Minibinder design against an Oxalobacteraceae HicB-like antitoxin

A tryptophan on one helix of the target marked this site, flanked by small hydrophobic residues and lying near a strand edge with acidic neighbours. The target was a HicB-like antitoxin domain-containing protein from Oxalobacteraceae. All structures and binding outcomes here were computed, not measured.

Target: MTKMDDKIRAILARPYVRRLLPDPECGYTVTVHEFPGCIAEGDTAEEALSNFDRAAESWLAVCLAGGYPIIEPLETAGHSGRIALRIPCGLHRDVAELAQLDECTVDQLLAVAISEYVGRRMGLTQGEAAKLHGLTELPKIDAAVASK

Starting binder, 66 residues: SRRRRRARYLFRLRDRDGEEVTLEQAVPREERREIEESGGSDVLRAILPAPAENFRVIEAILLDAR

Predicted structure:
């Protein structure tokens, strides 16, 4: 009936990962990392997920009523957002000079450049881009110390 | 499949503005006595992101104890 219900449904439509924990004797438990304390159980995975949706709806309603921040979905499967990068000294200087011209940090400039490259490589069609949303092939990067 | 680790409760809460909101949550079975005897305020602290003191428990209703 209310705009609050529409807001809660929109939040739950975001890509939060439901984590199913099977128990051979008891069924399934469901949690979402970003919703601490919100938990549901069921005899089957489907039941546990359905119970979780109801629990999460009420949990979010309480959070919104209380003014608690709602944490956006996070990618936690080994993707911290931190990368150790080694580049040639000349390229490092060029990036630093461009960052200064753009009045941003080197990190900000690199994030934009990486986003543009990834977007170009993954934006072959609208359907393919949607399929690849949130999924990126990242090279393995050694924790390198030496940069010239 | 015979007996779950948690019991499902419906909490009726009142916020600081006097508005009611409900919370449906699975609660560990060992906490049922606290809910029945004390209203569940300490249980809410474990369920909600802080601060739980913004809500007062009006009622806690056991929905499912399987």
């Amino acid at each position: 009936m209310t705009k609050m219900d529409d807001k809660i449904r929109a939040i739950l439509a975001r890509p939060y990962v439901r984590r199913l924990l099977p128990d051979p004797e008891c069924g399934y438990t469901v949690t979402v990392h970003e919703f601490p304390g919100c938990i549901a159980e069921g005899d089957t995975a489907e039941e546990a997920l359905s119970n979780f949706d109801r629990a999460a709806e009420s949990w979010l309603a309480v959070c919104l009523a209380g003014g608690y921040p709602i944490i956006e979905p996070l990618e936690t499967a080994g993707h911290s957002g931190r990368i150790a990068l080694r580049i040639p000294c000349g390229l490092h200087r060029d990036v630093a000079e461009l960052a200064q011209l753009d009045e941003c940090t080197v990190d900000q400039l690199l994030a934009v450049a990486i986003s543009e490259y990834v977007g170009r490589r993954m934006g072959l069609t609208q359907g393919e881009a949607a399929k690849l949303h949130g999924l990126t092939e990242l090279p393995k990067i050694d924790a390198a110390v030496a940069s010239k | 499949s015979r007996r779950r680790r948690r019991a499902r409760y419906l909490f009726r809460l009142r916020d600081r503005d006097g508005e009611e909101v409900t919370l449906e949550q699975a609660v560990p079975r060992e906490e049922r006595r606290e809910i029945e005897e004390s209203g569940g305020s300490d249980v809410l602290r474990a369920i909600l992101p802080a601060p739980a003191e913004n809500f007062r428990v009006i009622e806690a209703i056991l929905l499912d104890a399987r």

Each trial mutated the template, meaning the best binder so far, and was compared with it.

Trial 1. The binder was altered by E24->S/Q25->N. Its predicted grip loosened. On binder strand 2, serine kept the backbone hydrogen bond to target S58 but lost glutamate's salt bridge to target R54. N25 added contacts with target G37 and I39, which perhaps could not offset the missing charge pair.

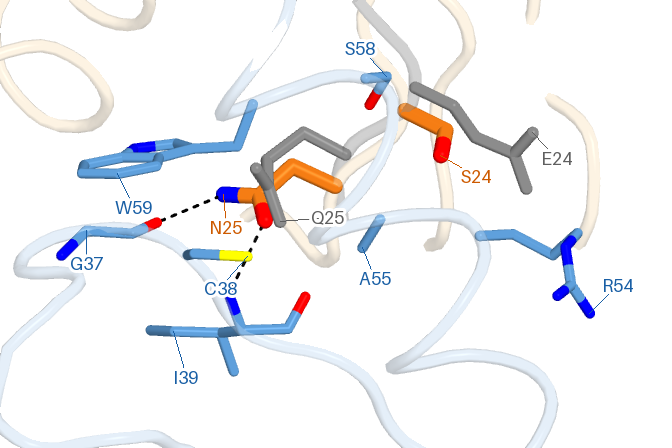
E24->S/Q25->N near target G37, I39, R54 and S58, with old side chains gray, new ones orange and target residues blue. Dashes in these pictures mark polar contacts in a single prediction; some don't hold up in repeat predictions, and the text doesn't count them.

Trial 2. The R4->N/Q25->M/P49->L variant was predicted to bind far more weakly than the template. No reliable pose emerged, so the cause remained uncertain. The mutations removed an arginine paired with target D43 and E47, a glutamine bonded to the target I39 backbone, and a loop proline resting on target W59, C63 and Y68.

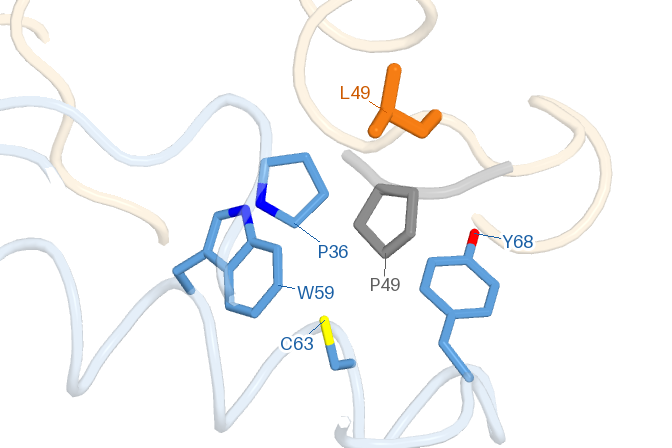
P49->L laid onto the template's pose, near target W59, C63 and Y68.

Trial 3. The set Q25->M/I47->F/P49->A underperformed the template in prediction. Methionine could not make glutamine's hydrogen bond to target I39, F47 on helix 2 lost the backbone bond to target W59, and A49 made no lasting contact. Neighbouring contacts with target V62 and Y68 also went, suggesting the loop had shifted.

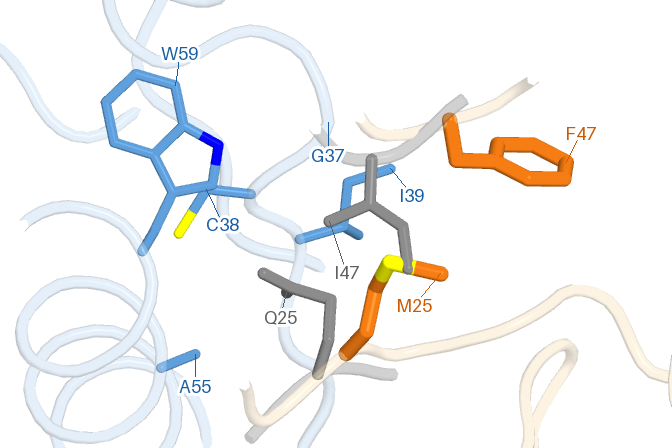
Q25->M/I47->F near target G37, C38, I39 and W59.

Trial 4. With R6->Y/A50->G, the binder's modelled grip tightened, and this became the template. On strand 1, tyrosine still lay against target I39 and E41, with a backbone hydrogen bond to E41 replacing the salt bridge. A ring may suit that partly hydrophobic surface, though glycine, which like alanine only grazed target Y68, could have helped the loop.

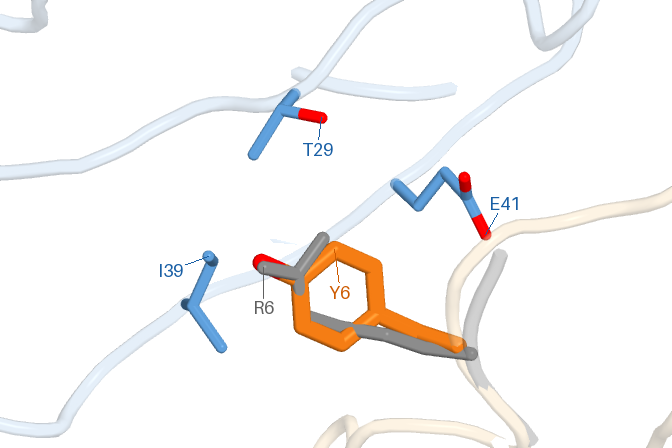
R6->Y near target T29, I39 and E41.

Trial 5. Against the new template, T22->Y/G50->V was predicted to bind much more weakly. Position 22 on strand 2 stayed peripheral. V50 settled against target Y68, but binder L48, P51 and F55 all lost contacts with that tyrosine. The branched side chain may have distorted the loop.

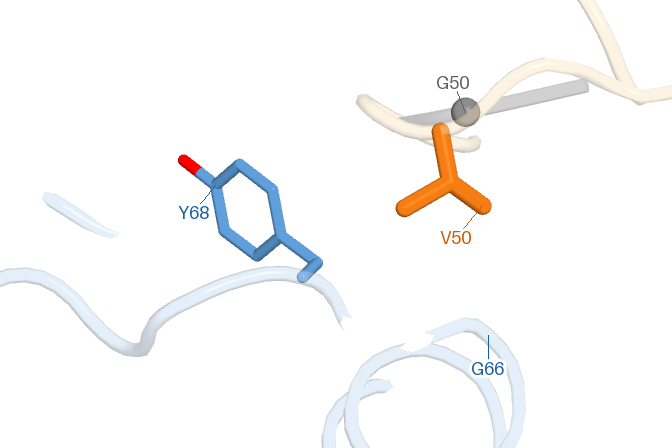
G50->V near target G66 and Y68.

Trial 6. The set R2->H/L23->F/P51->N fell far short of the template in prediction. The binder's N-terminal loop gained contacts around target E25, but N51 lost the backbone bond to target Y68. F23 on strand 2 touched the same target S58, W59 and V62 as leucine; its bulk may explain why binder V21 left target A61.

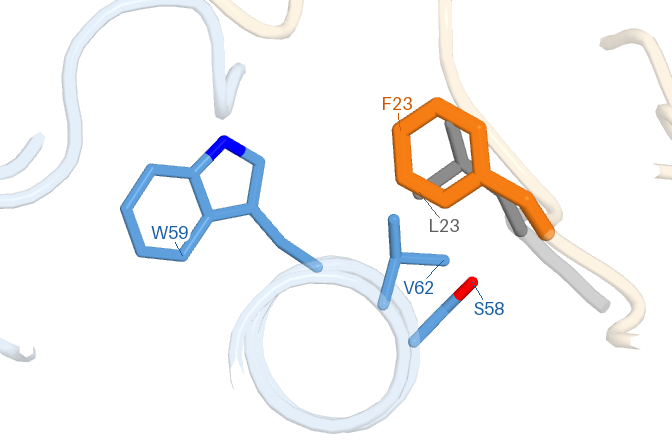
L23->F near target S58, W59 and V62.

Trial 7. The binder received R2->P/T22->L/L48->N/A52->V. Its predicted grip strengthened, and all four were carried forward. P2 lay against target C26 and D43, while L22 and V52 stayed marginal. N48 traded packing on target V62 and Y68 for a hydrogen bond to target W59, and binder P51 gained target W59 and C63. That repacking may have outweighed the hydrogen bonds lost from binder Q25 to target I39 and binder I47 to target W59.

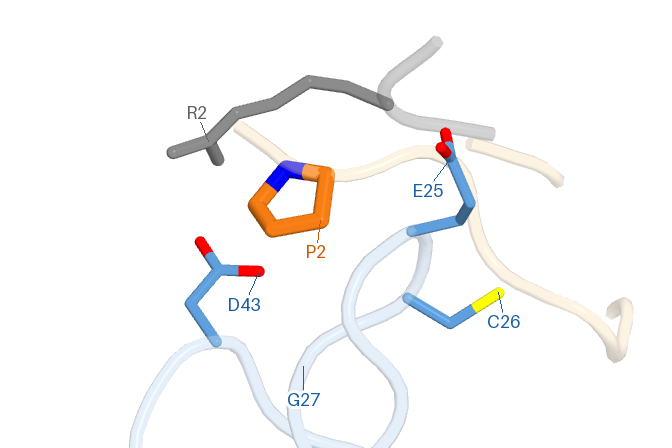
R2->P near target E25, C26 and D43.

Trial 8. The I47->L/N54->P/L62->N variant was computed to bind more tightly and became the template. The contacts did not explain why. L47 and P54 only brushed target G37 and G66, respectively, and N62 on strand 3 made no lasting contact. Binder P2 even lost target C26, and binder R66 its salt bridge to target D43.

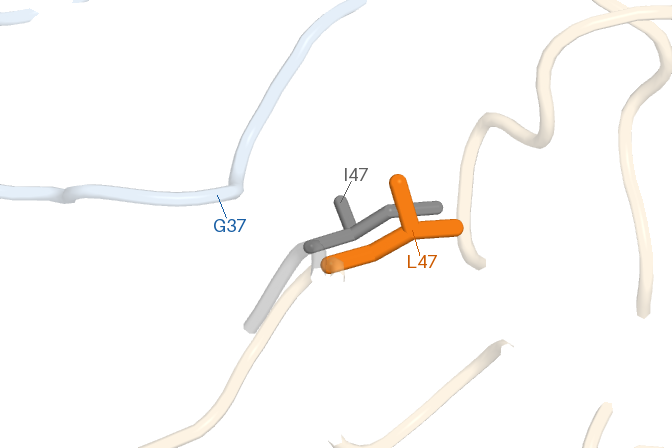
I47->L near target G37.

Trial 9. The pair R4->T/L13->M was predicted to underperform the template by a wide margin. M13 on strand 1 met target V62 as leucine had. Threonine kept only target E41, losing G42 and the salt bridges to D43 and E47. Removing a long cation from this acidic patch was the likelier cause.

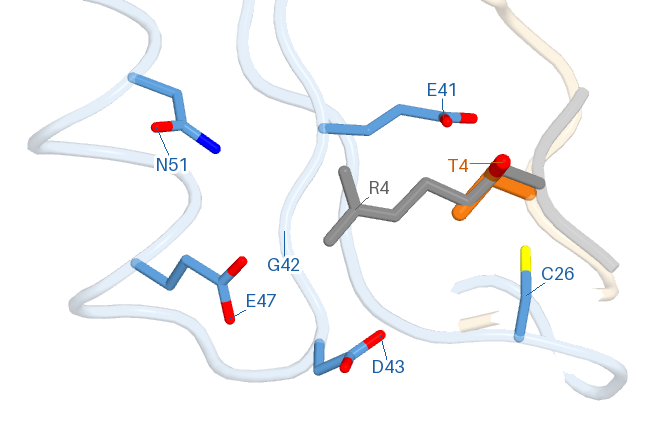
R4->T near target E41, G42, D43 and E47.

Trial 10. The binder was changed by Y6->F/L22->A/L23->R/N48->F. Its modelled grip loosened sharply. F6 preserved tyrosine's contacts and A22 remained peripheral. R23 brought a charge against hydrophobic target W59 and V62, probably a poor match. F48 moved onto those same two residues, while binder P51 lost W59.

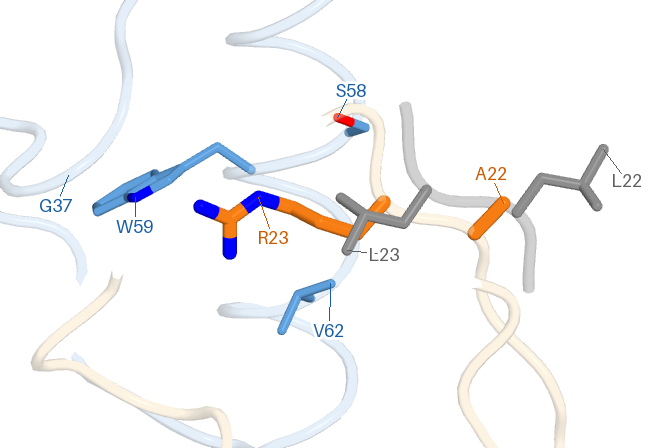
L22->A/L23->R near target S58, W59 and V62.

Trial 11. For R5->K/L13->I/V21->A/L47->F, predicted binding was far weaker than the template's. Lysine kept the salt bridge to target D23 and backbone bond to target E41 but left target C26. On strand 2, alanine gave up valine's packing against target A61, V62 and A65, plausibly leaving a gap. I13 and F47 changed few contacts.

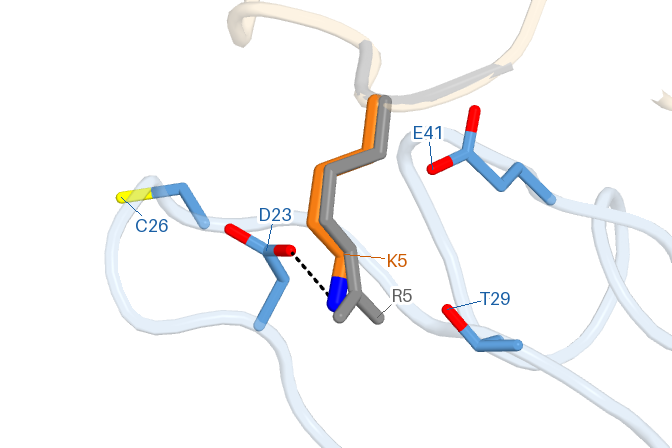
R5->K near target D23, C26 and E41.

Trial 12. The pair S38->T/P51->V roughly matched the template in prediction and was not kept. Position 38 on helix 1 stayed off the interface. Valine lost target C63 but still covered target W59 and Y68, suggesting that another compact hydrophobic residue could serve in this loop.

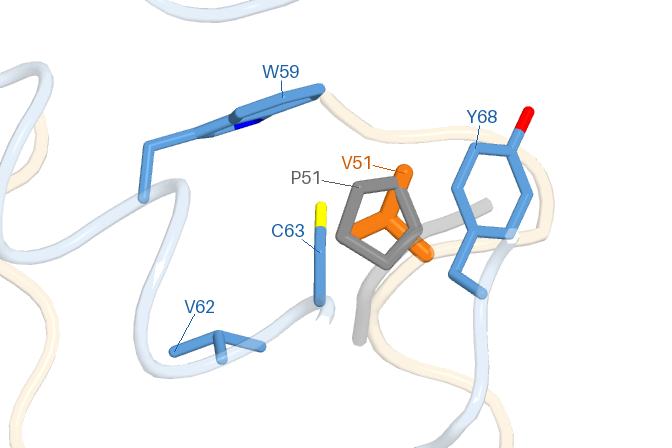
P51->V near target W59, C63 and Y68, with the old binder laid onto the new pose.

Trial 13. With S1->D/R3->I/R8->K/P51->D, the predicted grip weakened greatly. Without a dependable pose, any explanation was tentative. Positions 1 and 3 had been marginal, and lysine retained the positive charge that had sat near target R54. Aspartate would have been ill-suited to proline's nonpolar seat on target W59, C63 and Y68.

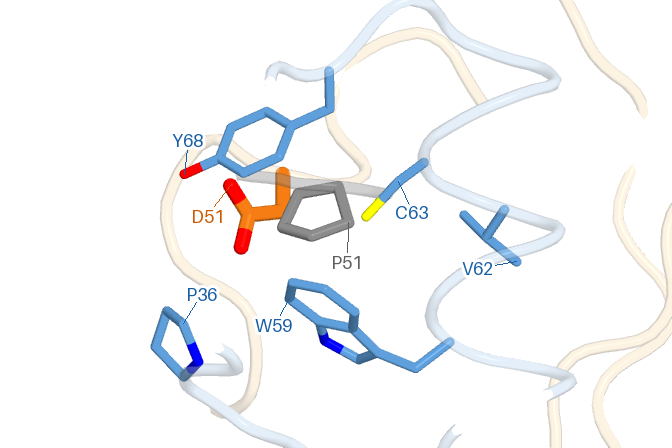
P51->D laid onto the template's pose, near target W59, C63 and Y68.

Trial 14. The S1->F/Y6->W/R8->Q/E24->K variant was expected to bind far more weakly than the template. F1 hardly engaged the target, and W6 kept its packing but lost the backbone bond to target E41. Q8 removed one like charge near target R54, but K24 reversed the charge of that arginine's salt-bridge partner, probably at greater cost.

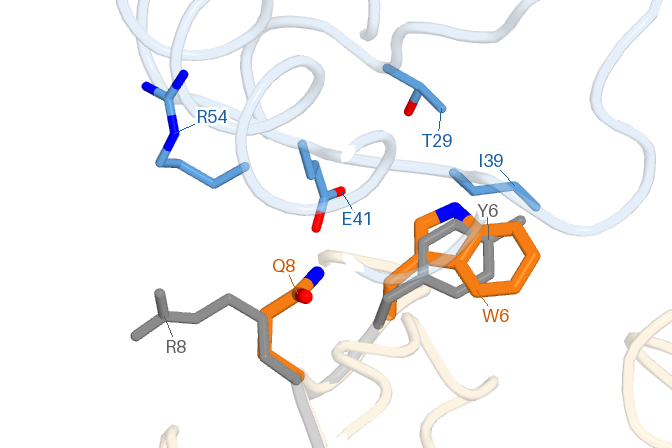
Y6->W/R8->Q near target I39, E41 and R54.

Trial 15. The set R5->K/V21->F/E24->Q underperformed the template in the model. Lysine again lost target C26. F21 kept target A65 but not A61 or V62, perhaps being too large for valine's place. Neutral Q24 retained the backbone bond to target S58 but could not form the salt bridge to target R54.

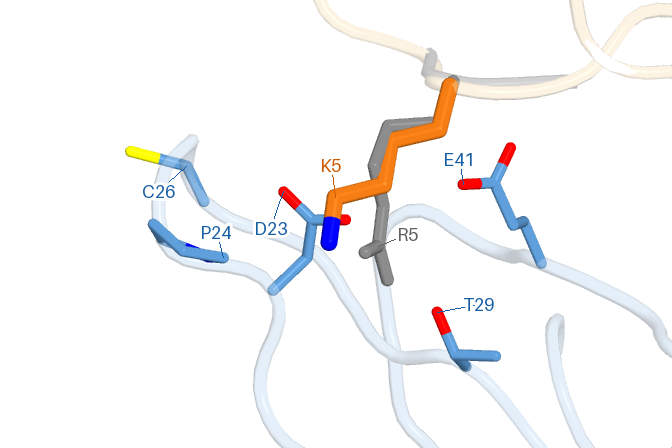
R5->K near target D23, C26 and E41.

Trial 16. The binder took R5->K/L23->I/Q25->H/P51->A. Its predicted grip loosened severely. No trustworthy pose was found, leaving the cause unresolved. All four positions had touched the target: R5 at D23, C26 and E41, Q25 at the G37 backbone, and L23 and P51 around W59.

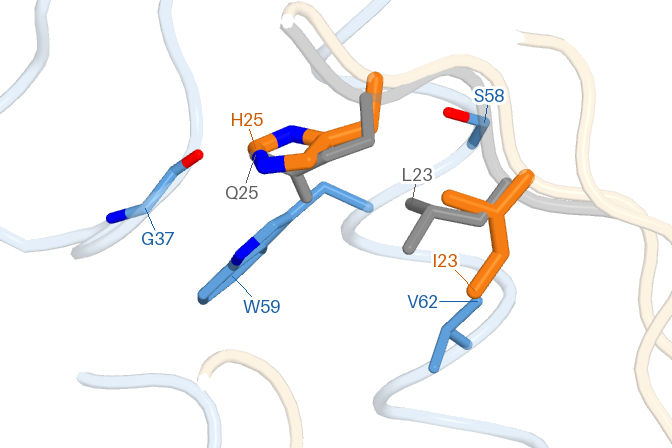
L23->I/Q25->H laid onto the template's pose, near target G37, S58, W59 and V62.

Trial 17. Compared with the template, R3->Y/L47->K was predicted to bind more weakly. Both positions only skimmed the target before and after, so contacts offered little explanation. Losing a positive charge near target E25 may have mattered.

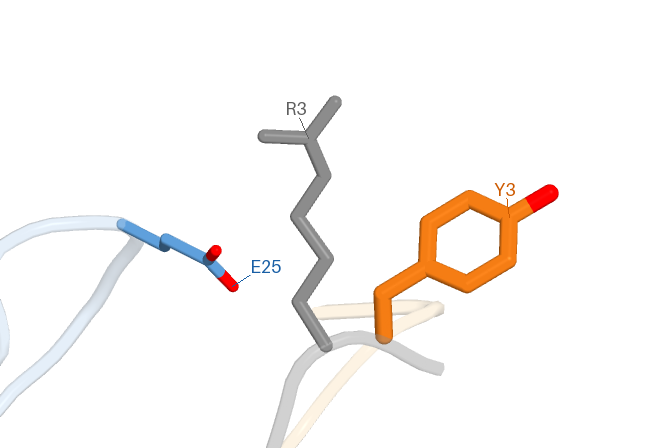
R3->Y near target E25.

Trial 18. The pair Y6->R/L47->R underperformed the template in prediction. R6 regained the salt bridge to target E41 and kept the backbone bond, while R47 only brushed target P36, G37 and I39. This agreed with trial 4 in favoring tyrosine, although neither trial isolated position 6.

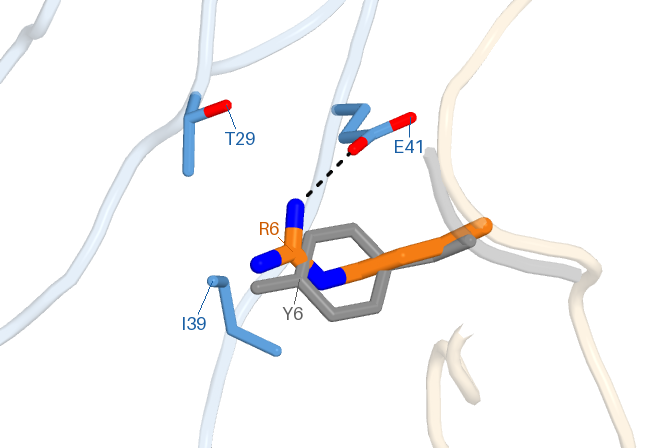
Y6->R near target T29, I39 and E41.

The best design was the trial 8 template, carrying the mutations of trials 4, 7 and 8. It had a confidently modelled interface and was predicted to bind far better than the start.

Final binder: SPRRRYARYLFRLRDRDGEEVLLEQAVPREERREIEESGGSDVLRALNPGPVEPFRVIEAINLDAR

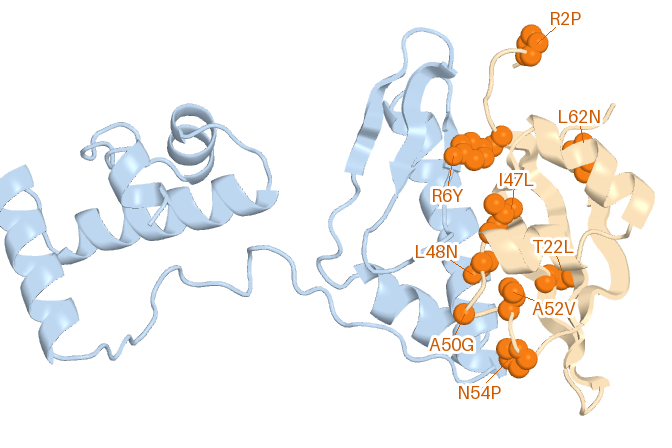
The final complex, with the target pale blue, the binder pale orange and side chains differing from the start as orange spheres.

Because mutations always came in groups, single-position preferences remained inferences. The predictions favored arginines at binder position 4, facing target D43 and E47, and position 5, facing target D23 and C26. They favored tyrosine at 6, over target I39 and E41, and glutamate at 24, opposite target R54.

Around target W59 and V62, they favored closely fitting hydrophobic side chains: binder L13, V21, L23 and F55, with proline or valine at 51 reaching target Y68. Changes to avoid, on these predictions, were removing the charge at binder 4 or 24, resizing 21, enlarging 23 or 50, and placing charged or polar side chains at 23 or 51.